# Side-chain replacements in a minibinder against a DUF6314 protein

The target was a DUF6314 domain-containing protein from Alphaproteobacteria.

Target sequence: MTLPQDIAEFVGDWLLDRVIDDRLAGQKLRAEGGATLRRSESGLTYDEQVTLFMPGQPPFHGTRRYLWRPGPGGIAIHFEDGRFFHHLTLGQAEPGDHHDCPPDSYDARYDFGRWPLWRVRWSVNGPRKDYEMVTDFRRR

Starting binder sequence: DFKDPILLAARYMTPGLPDVVEDNADEVEKAYEALRDRPNGRVRVRVSSDGNRVDIDIKKDGDYLEVDIRVAP

Predicted complex (target, then binder):
């Protein structure tokens, strides 16, 4: 089994497919798009472009950027403005982390068992949130 | 109601951030209403809360609607 050991192994273009299971809204949605990880001064810049398909609506487009920085045991992932988001531990097949944004909680679980195919699962819970997002990445 | 789909899309596109768009739903509704009666147009909404900023860019071309959502510092 090959696992990513270093942040540089993520460099390049990725296709993504996302499924959102929103239990409070009572819907399952799909998104698709791409992500590019490019070298920067402090690590990598992660740029994502997705299209979200909502029933009875035209498709919605979204973009987001994260900053990936080398850190102890893996990668520190930051929001675009530099605030810390969560840690991605490398060398494990299914690393996870937790991010609090009160009143909501965000739990990440990665799966590198089929690298370079990889998955991120977000479980999101709060007073008005009960949804899961699963994103599958493959090299373009 | 078109506002509700925009709020849900923003939720899924801003994981880990405060509910900036939902907390500013009236501003998003005003932006949508500015386009509703026009055949074509574009509106950009910037909402912020607690140092978080989200840009929503809504473009209308006849029956076609494009919504772009971006977190911006």
């Amino acid at each position: 089994m090959t696992l990513p050991q270093d942040i540089a192994e993520f460099v390049g273009d990725w296709l993504l497919d996302r499924v959102i299971d929103d239990r409070l809204a009572g819907q399952k949605l799909r998104a698709e798009g791409g992500a590019t990880l490019r070298r920067s001064e402090s690590g990598l810049t992660y740029d994502e472009q997705v299209t979200l398909f909502m029933p009875g609506q035209p498709p919605f487009h979204g973009t987001r950027r994260y900053l990936w920085r080398p850190g102890p045991g893996g990668i520190a992932i930051h929001f675009e403005d530099g605030r810390f988001f969560h840690h991605l531990t490398l060398g494990q097949a299914e690393p996870g982390d937790h991010h609090d944004c009160p009143p909501d909680s965000y739990d990440a679980r990665y799966d590198f068992g089929r690298w370079p195919l990889w998955r991120v699962r977000w479980s999101v819970n709060g007073p008005r949130k009960d949804y899961e997002m699963v994103t599958d990445f493959r090299r373009r | 109601d078109f506002k509700d789909p925009i709020l849900l899309a923003a939720r899924y596109m801003t994981p880990g951030l405060p509910d900036v768009v939902e907390d500013n739903a009236d501003e998003v509704e005003k932006a949508y209403e500015a386009l509703r009666d026009r055949p074509n147009g574009r509106v950009r909404v910037r909402v912020s809360s607690d140092g978080n900023r989200v840009d929503i860019d809504i473009k209308k071309d006849g029956d076609y609607l494009e919504v772009d959502i971006r977190v911006a510092p």

All structures and effects on binding were computed, not measured.

## Met13 to Leu and Leu17 to Thr

Met13, in the binder's first helix, lay against target Leu52 and Gly62, while Leu17, in the following loop, touched target Phe79. With Leu and Thr in their respective places, the binder gained predicted affinity over the starting sequence and became the working design. Leu13 kept only Gly62, and Thr17 still met Phe79. Binder Pro15 traded its packing for a backbone hydrogen bond to target Arg64. The loop may have settled more favorably, but neither replacement could be credited alone.

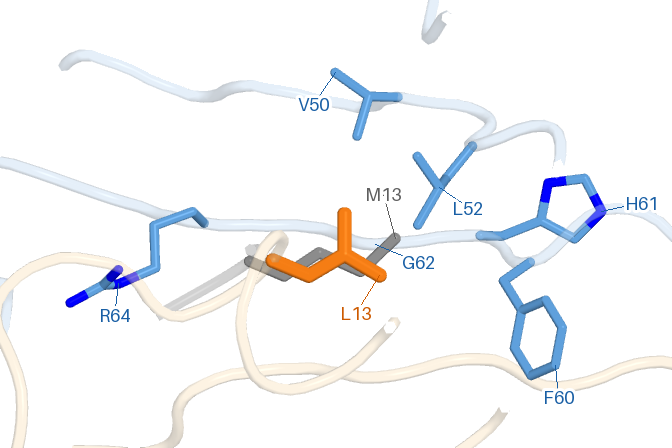
Met13 to Leu near target Leu52 and Gly62, with the old side chain gray, the new one orange and target residues blue. The close-ups each come from a single predicted structure, whose polar contacts are dashed; the discussion ignores those that don't recur across predictions.

## Glu22 to Trp

Glu22, in the binder's second helix, formed a salt bridge with target Arg128. The computed verdict on Trp here was strongly unfavorable, and Glu was retained. The indole found no lasting partner, so the mutant probably suffered from giving up a charge pair for nothing in return.

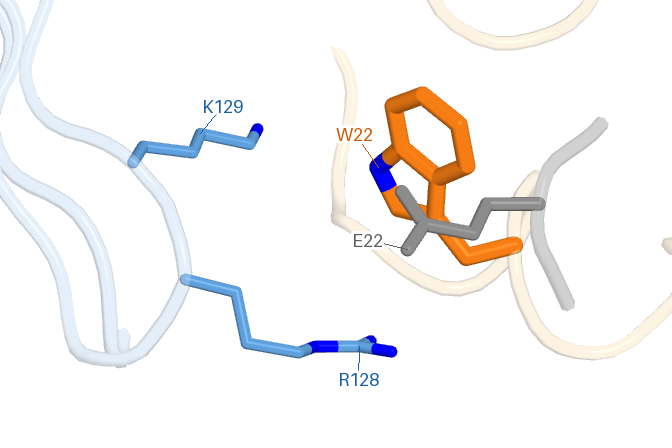
Glu22 to Trp beside target Arg128 and Lys129.

## Glu22 to Lys

The same acidic partner of target Arg128 was next replaced with Lys. Predicted affinity was lower than that of the working design, which stood unchanged. Lys22 rested against Arg128, but placed a positive charge beside another, presumably turning attraction into repulsion.

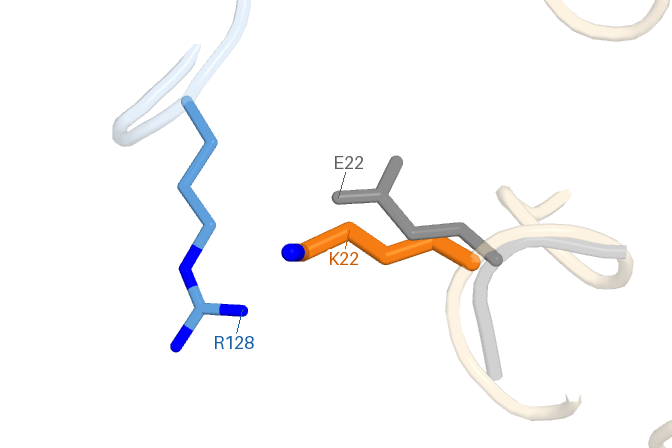
Glu22 to Lys beside target Arg128.

## Ala9 to Tyr

Ala9, in the binder's first helix, touched target Phe60. Replacing it with Tyr brought a large loss in predicted affinity, and the mutant was discarded. Tyr9 kept Phe60 and reached target Gly62, hydrogen bonding to its backbone. However, the backbone of binder Pro15 and Gly16 lost hydrogen bonds to target Arg64 and His99, respectively. The ring was probably too bulky to fit without disturbing that loop.

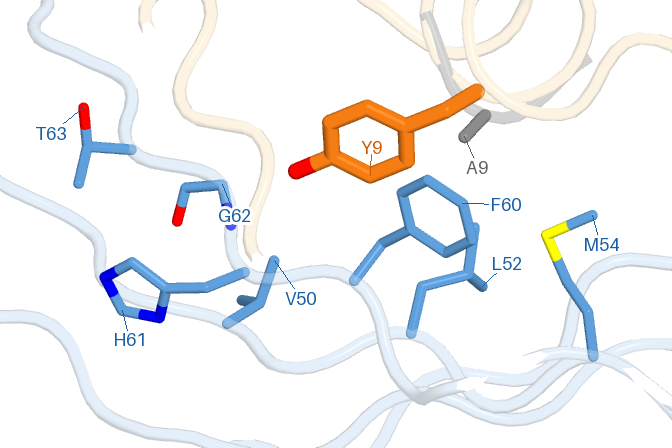
Ala9 to Tyr near target Phe60 and Gly62.

## Pro15 to Leu

Pro15, in the binder's loop, engaged the target only through its backbone hydrogen bond to Arg64. The modelled effect of Leu on binding was favorable, and this mutant became the working design. Leu15 preserved the bond and packed against target Tyr106, Trp122, Tyr131 and Met133. Its branched, nonpolar side chain likely filled a largely aromatic pocket that the compact proline ring had left underused.

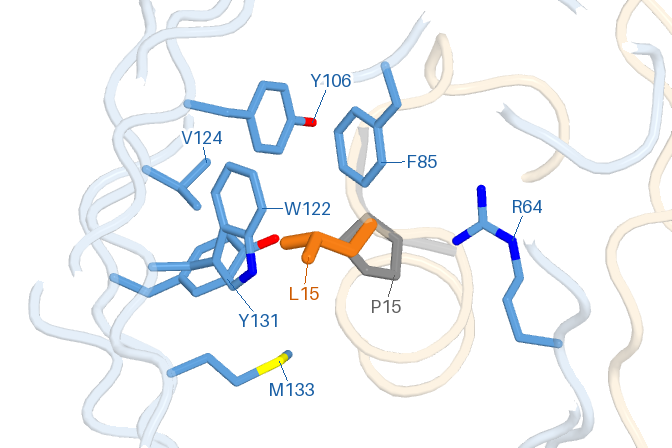
Pro15 to Leu among target Tyr106, Trp122, Tyr131 and Met133.

## Phe2 to Val and Leu15 to Gln

Phe2, in the binder's first helix, rested on target Phe60, and Leu15 occupied the aromatic pocket. With Val and Gln in their respective places, predicted affinity fell below that of the working design, and neither was kept. Val2 made no stable contact. Gln15 retained Arg64, Tyr106 and Met133 on the target and hydrogen bonded to Tyr131, but lost Trp122. A polar amide may have suited the pocket poorly, although the two effects could not be separated.

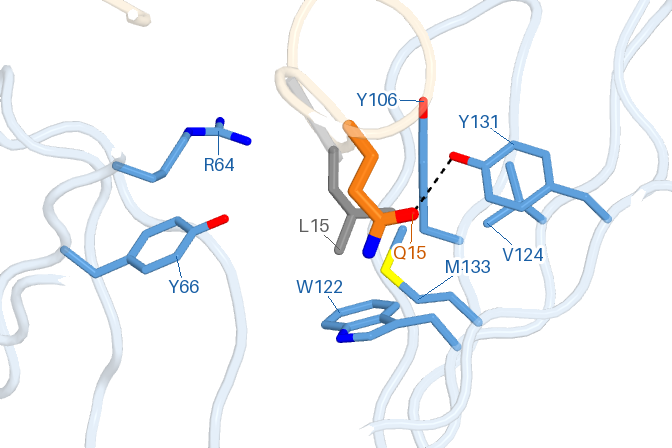
Leu15 to Gln near target Tyr106, Trp122, Tyr131 and Met133.

## Arg11 to Lys

Arg11, in the binder's first helix, paired with target Asp22 and lay along target Lys129 and Tyr131. With Lys, predicted affinity was on a par with the working design, so Arg remained. Lys11 reproduced these interactions and added a backbone hydrogen bond to Tyr131, suggesting that either long, basic side chain could serve.

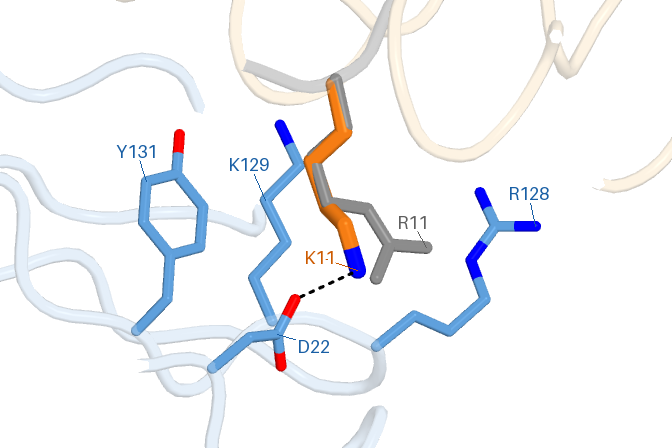
Arg11 to Lys near target Asp22, Lys129 and Tyr131.

## Phe2 to Tyr

Binder Phe2, which contacted target Phe60, was this time replaced alone, with Tyr. The computed verdict was neutral, and Phe was retained. Tyr2 held no persistent contact, so this packing seemed dispensable. That pointed toward Gln15 as the cause of the earlier double mutant's loss, without proving it.

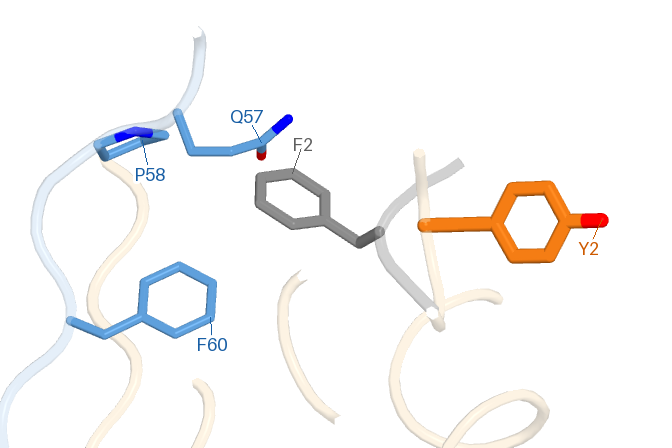
Phe2 to Tyr near target Pro58 and Phe60.

## Glu22 to Tyr

Binder Glu22, still paired with target Arg128, was replaced with Tyr. Modelled affinity was lower, and the working design was left as it was. The ring only grazed Arg128. Like Trp and Lys, Tyr removed the salt bridge, the likeliest common cause of all three losses.

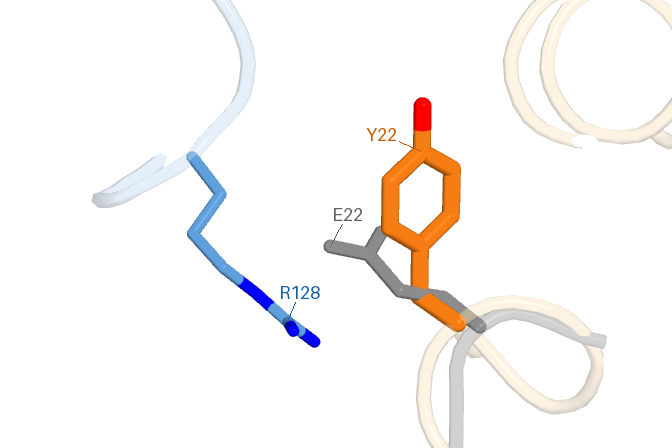
Glu22 to Tyr beside target Arg128.

## Pro5 to Glu and Asn52 to Gln

Pro5, in the binder's first helix, touched target Gln57 and Phe60, and Asn52, in its second strand, hydrogen bonded to target Arg83. With Glu and Gln in their respective places, the mutant roughly matched the working design in predicted affinity and was not adopted. Glu5 kept both contacts, while Gln52 bonded to target Asp81 instead. The interactions appeared to have been preserved or exchanged with little net effect.

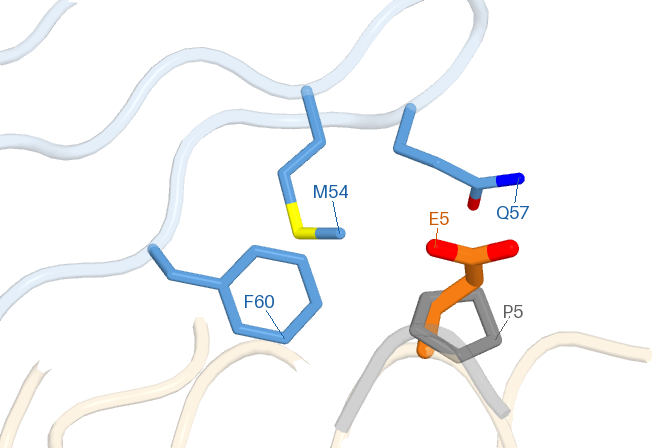
Pro5 to Glu near target Gln57 and Phe60.

## Pro5 to Ala

Binder Pro5, against target Gln57 and Phe60, was then replaced with Ala. The predicted effect on binding was favorable, and the mutant became the working design. Ala5 kept both partners and added target Met54. A nonpolar residue free of proline's backbone constraint may have let the helix sit better on this hydrophobic patch.

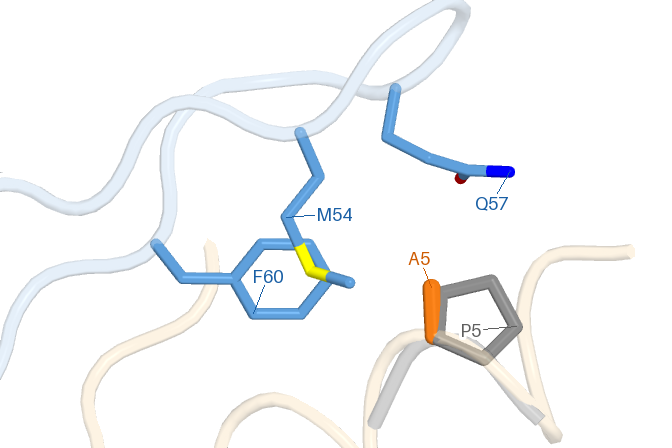
Pro5 to Ala near target Met54, Gln57 and Phe60.

## Pro18 to Leu

Pro18, in the binder's loop, lay against target Cys101. With Leu there, predicted affinity was far lower, and Pro was kept. Leu18 left Cys101 and merely brushed target Lys129. Binder Leu15 lost its bond to target Arg64, and binder Glu22 its salt bridge to target Arg128, although other charge pairs formed. Proline's rigidity had probably held the loop in a shape that fitted the target.

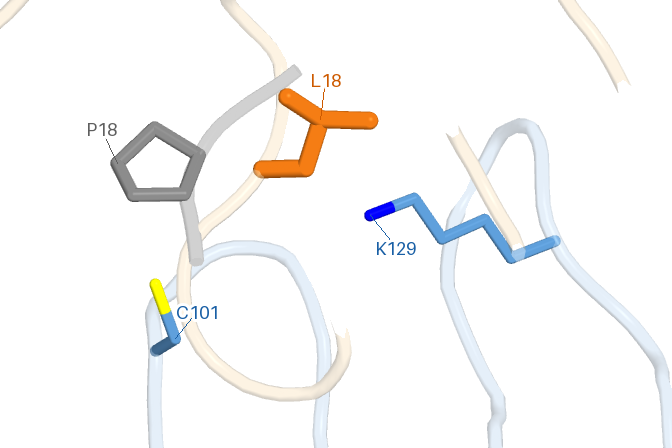
Pro18 to Leu near target Cys101 and Lys129.

## Ala5 to Leu and Asp23 to Glu

Binder Ala5 touched target Met54, Gln57 and Phe60, whereas Asp23, in the binder's second helix, had no regular partner. After replacement with Leu and Glu, respectively, computed affinity stayed level with the working design, and neither was carried forward. Leu5 met the same residues, and Glu23 remained unengaged. Position 5 thus seemed to accept a larger nonpolar group without profiting from it.

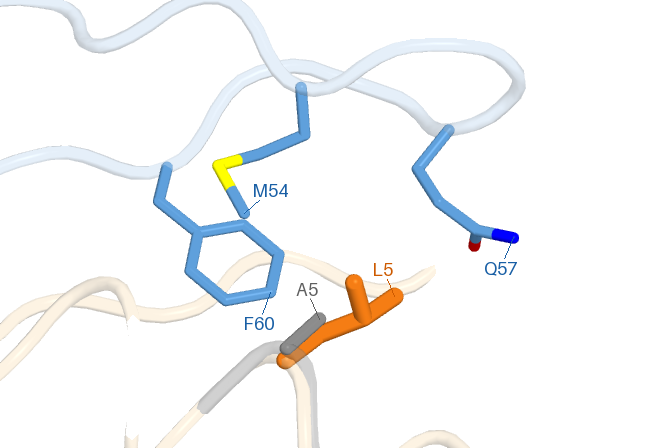
Ala5 to Leu near target Met54, Gln57 and Phe60.

## Leu8 to Ala

Leu8, in the binder's first helix, rested on target Met54. The modelled verdict on Ala was neutral, and Leu stayed. Ala8 made only glancing contact with target Gln27 and Met54, while binder Tyr12 gained a hydrogen bond to Gln27. The lost packing was apparently minor or compensated.

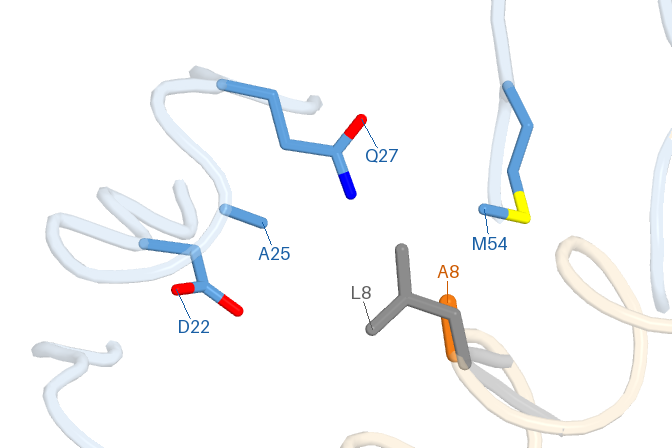
Leu8 to Ala near target Gln27 and Met54.

## Arg11 to Phe and Val67 to Asn

Binder Arg11 now lay along target Lys129 and Tyr131 and hydrogen bonded to the backbone of target Arg128, despite their like charges. Val67, in the binder's third strand, touched target Phe60 and paired backbone to backbone with target His61. With Phe and Asn in their respective places, predicted affinity was much lower, and both were dropped. Phe11 retained Lys129 and made a backbone hydrogen bond to Tyr131, but Asn67 lost its hold and the binder shifted on the target. Asn favors strands less than Val and may have loosened the pairing, though Phe11 could also have contributed.

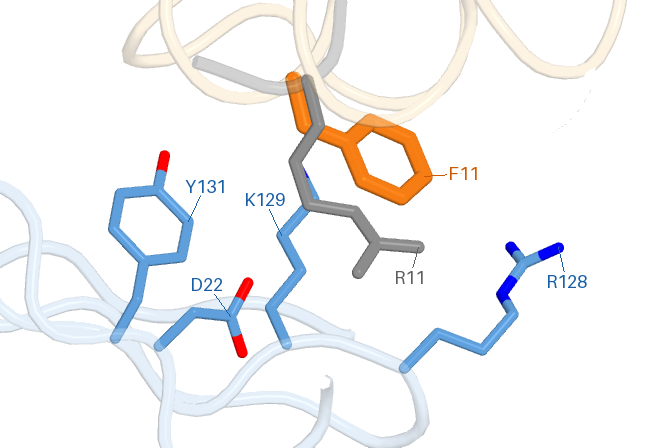
Arg11 to Phe near target Arg128, Lys129 and Tyr131.

## Leu8 to Lys

Binder Leu8, in contact with target Met54, was replaced with Lys. Predicted affinity was comparable to that of the working design, which was retained. Lys8 still touched Met54 and hydrogen bonded to target Gln27. Together with the Ala mutant, this suggested a permissive position at the edge of the interface.

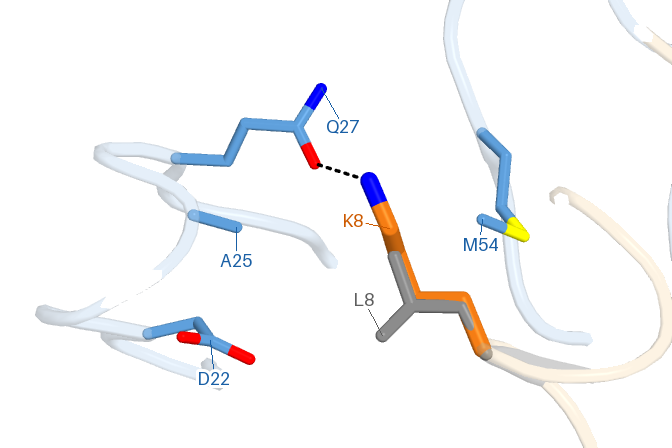
Leu8 to Lys near target Gln27 and Met54.

## The resulting design and the target's preferences

The best design carried Pro5 to Ala, Met13 to Leu, Pro15 to Leu and Leu17 to Thr. Its predicted binding was far better than that of the starting sequence, and its interface was modelled with confidence.

Final binder sequence: DFKDAILLAARYLTLGTPDVVEDNADEVEKAYEALRDRPNGRVRVRVSSDGNRVDIDIKKDGDYLEVDIRVAP

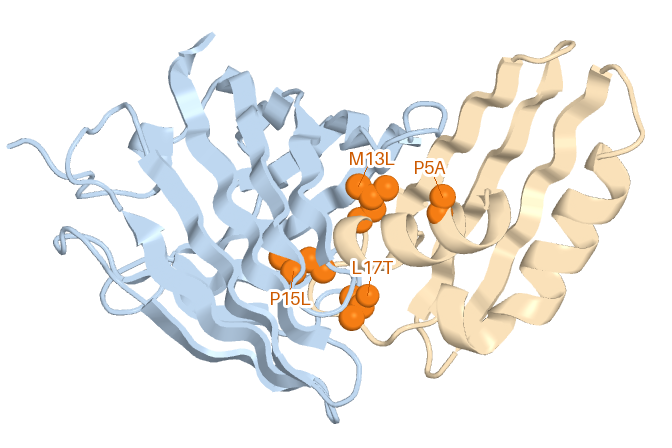
The final complex, with the target pale blue, the binder pale orange and side chains that differ from the start as orange spheres.

The predictions favored a nonpolar helix face against target Phe60, with a small residue at binder position 9 and Ala, or possibly Leu, at position 5. In the loop, they favored Leu15 in the pocket of target Tyr106, Trp122 and Met133, and Pro18 against target Cys101. Leu13 and Thr17 were favored as a pair. Binder position 22 appeared to need an acid facing target Arg128, while position 11 accepted Arg or Lys.

Binder Val67 and Ile69 paired through their backbones with the target strand bearing His61 and Thr63, which probably called for strand-forming residues. Binder Tyr12, against target Ile20, Asp22, Leu29 and Tyr131, also looked central, but was never varied. Binder position 8 was tolerant, and position 2 accepted Tyr.

The predictions argued against bulk at position 9, aromatic or basic residues at 22, and Leu in place of Pro18. Polar residues at 15 and 67 were also suspect, though each was tested only alongside another replacement.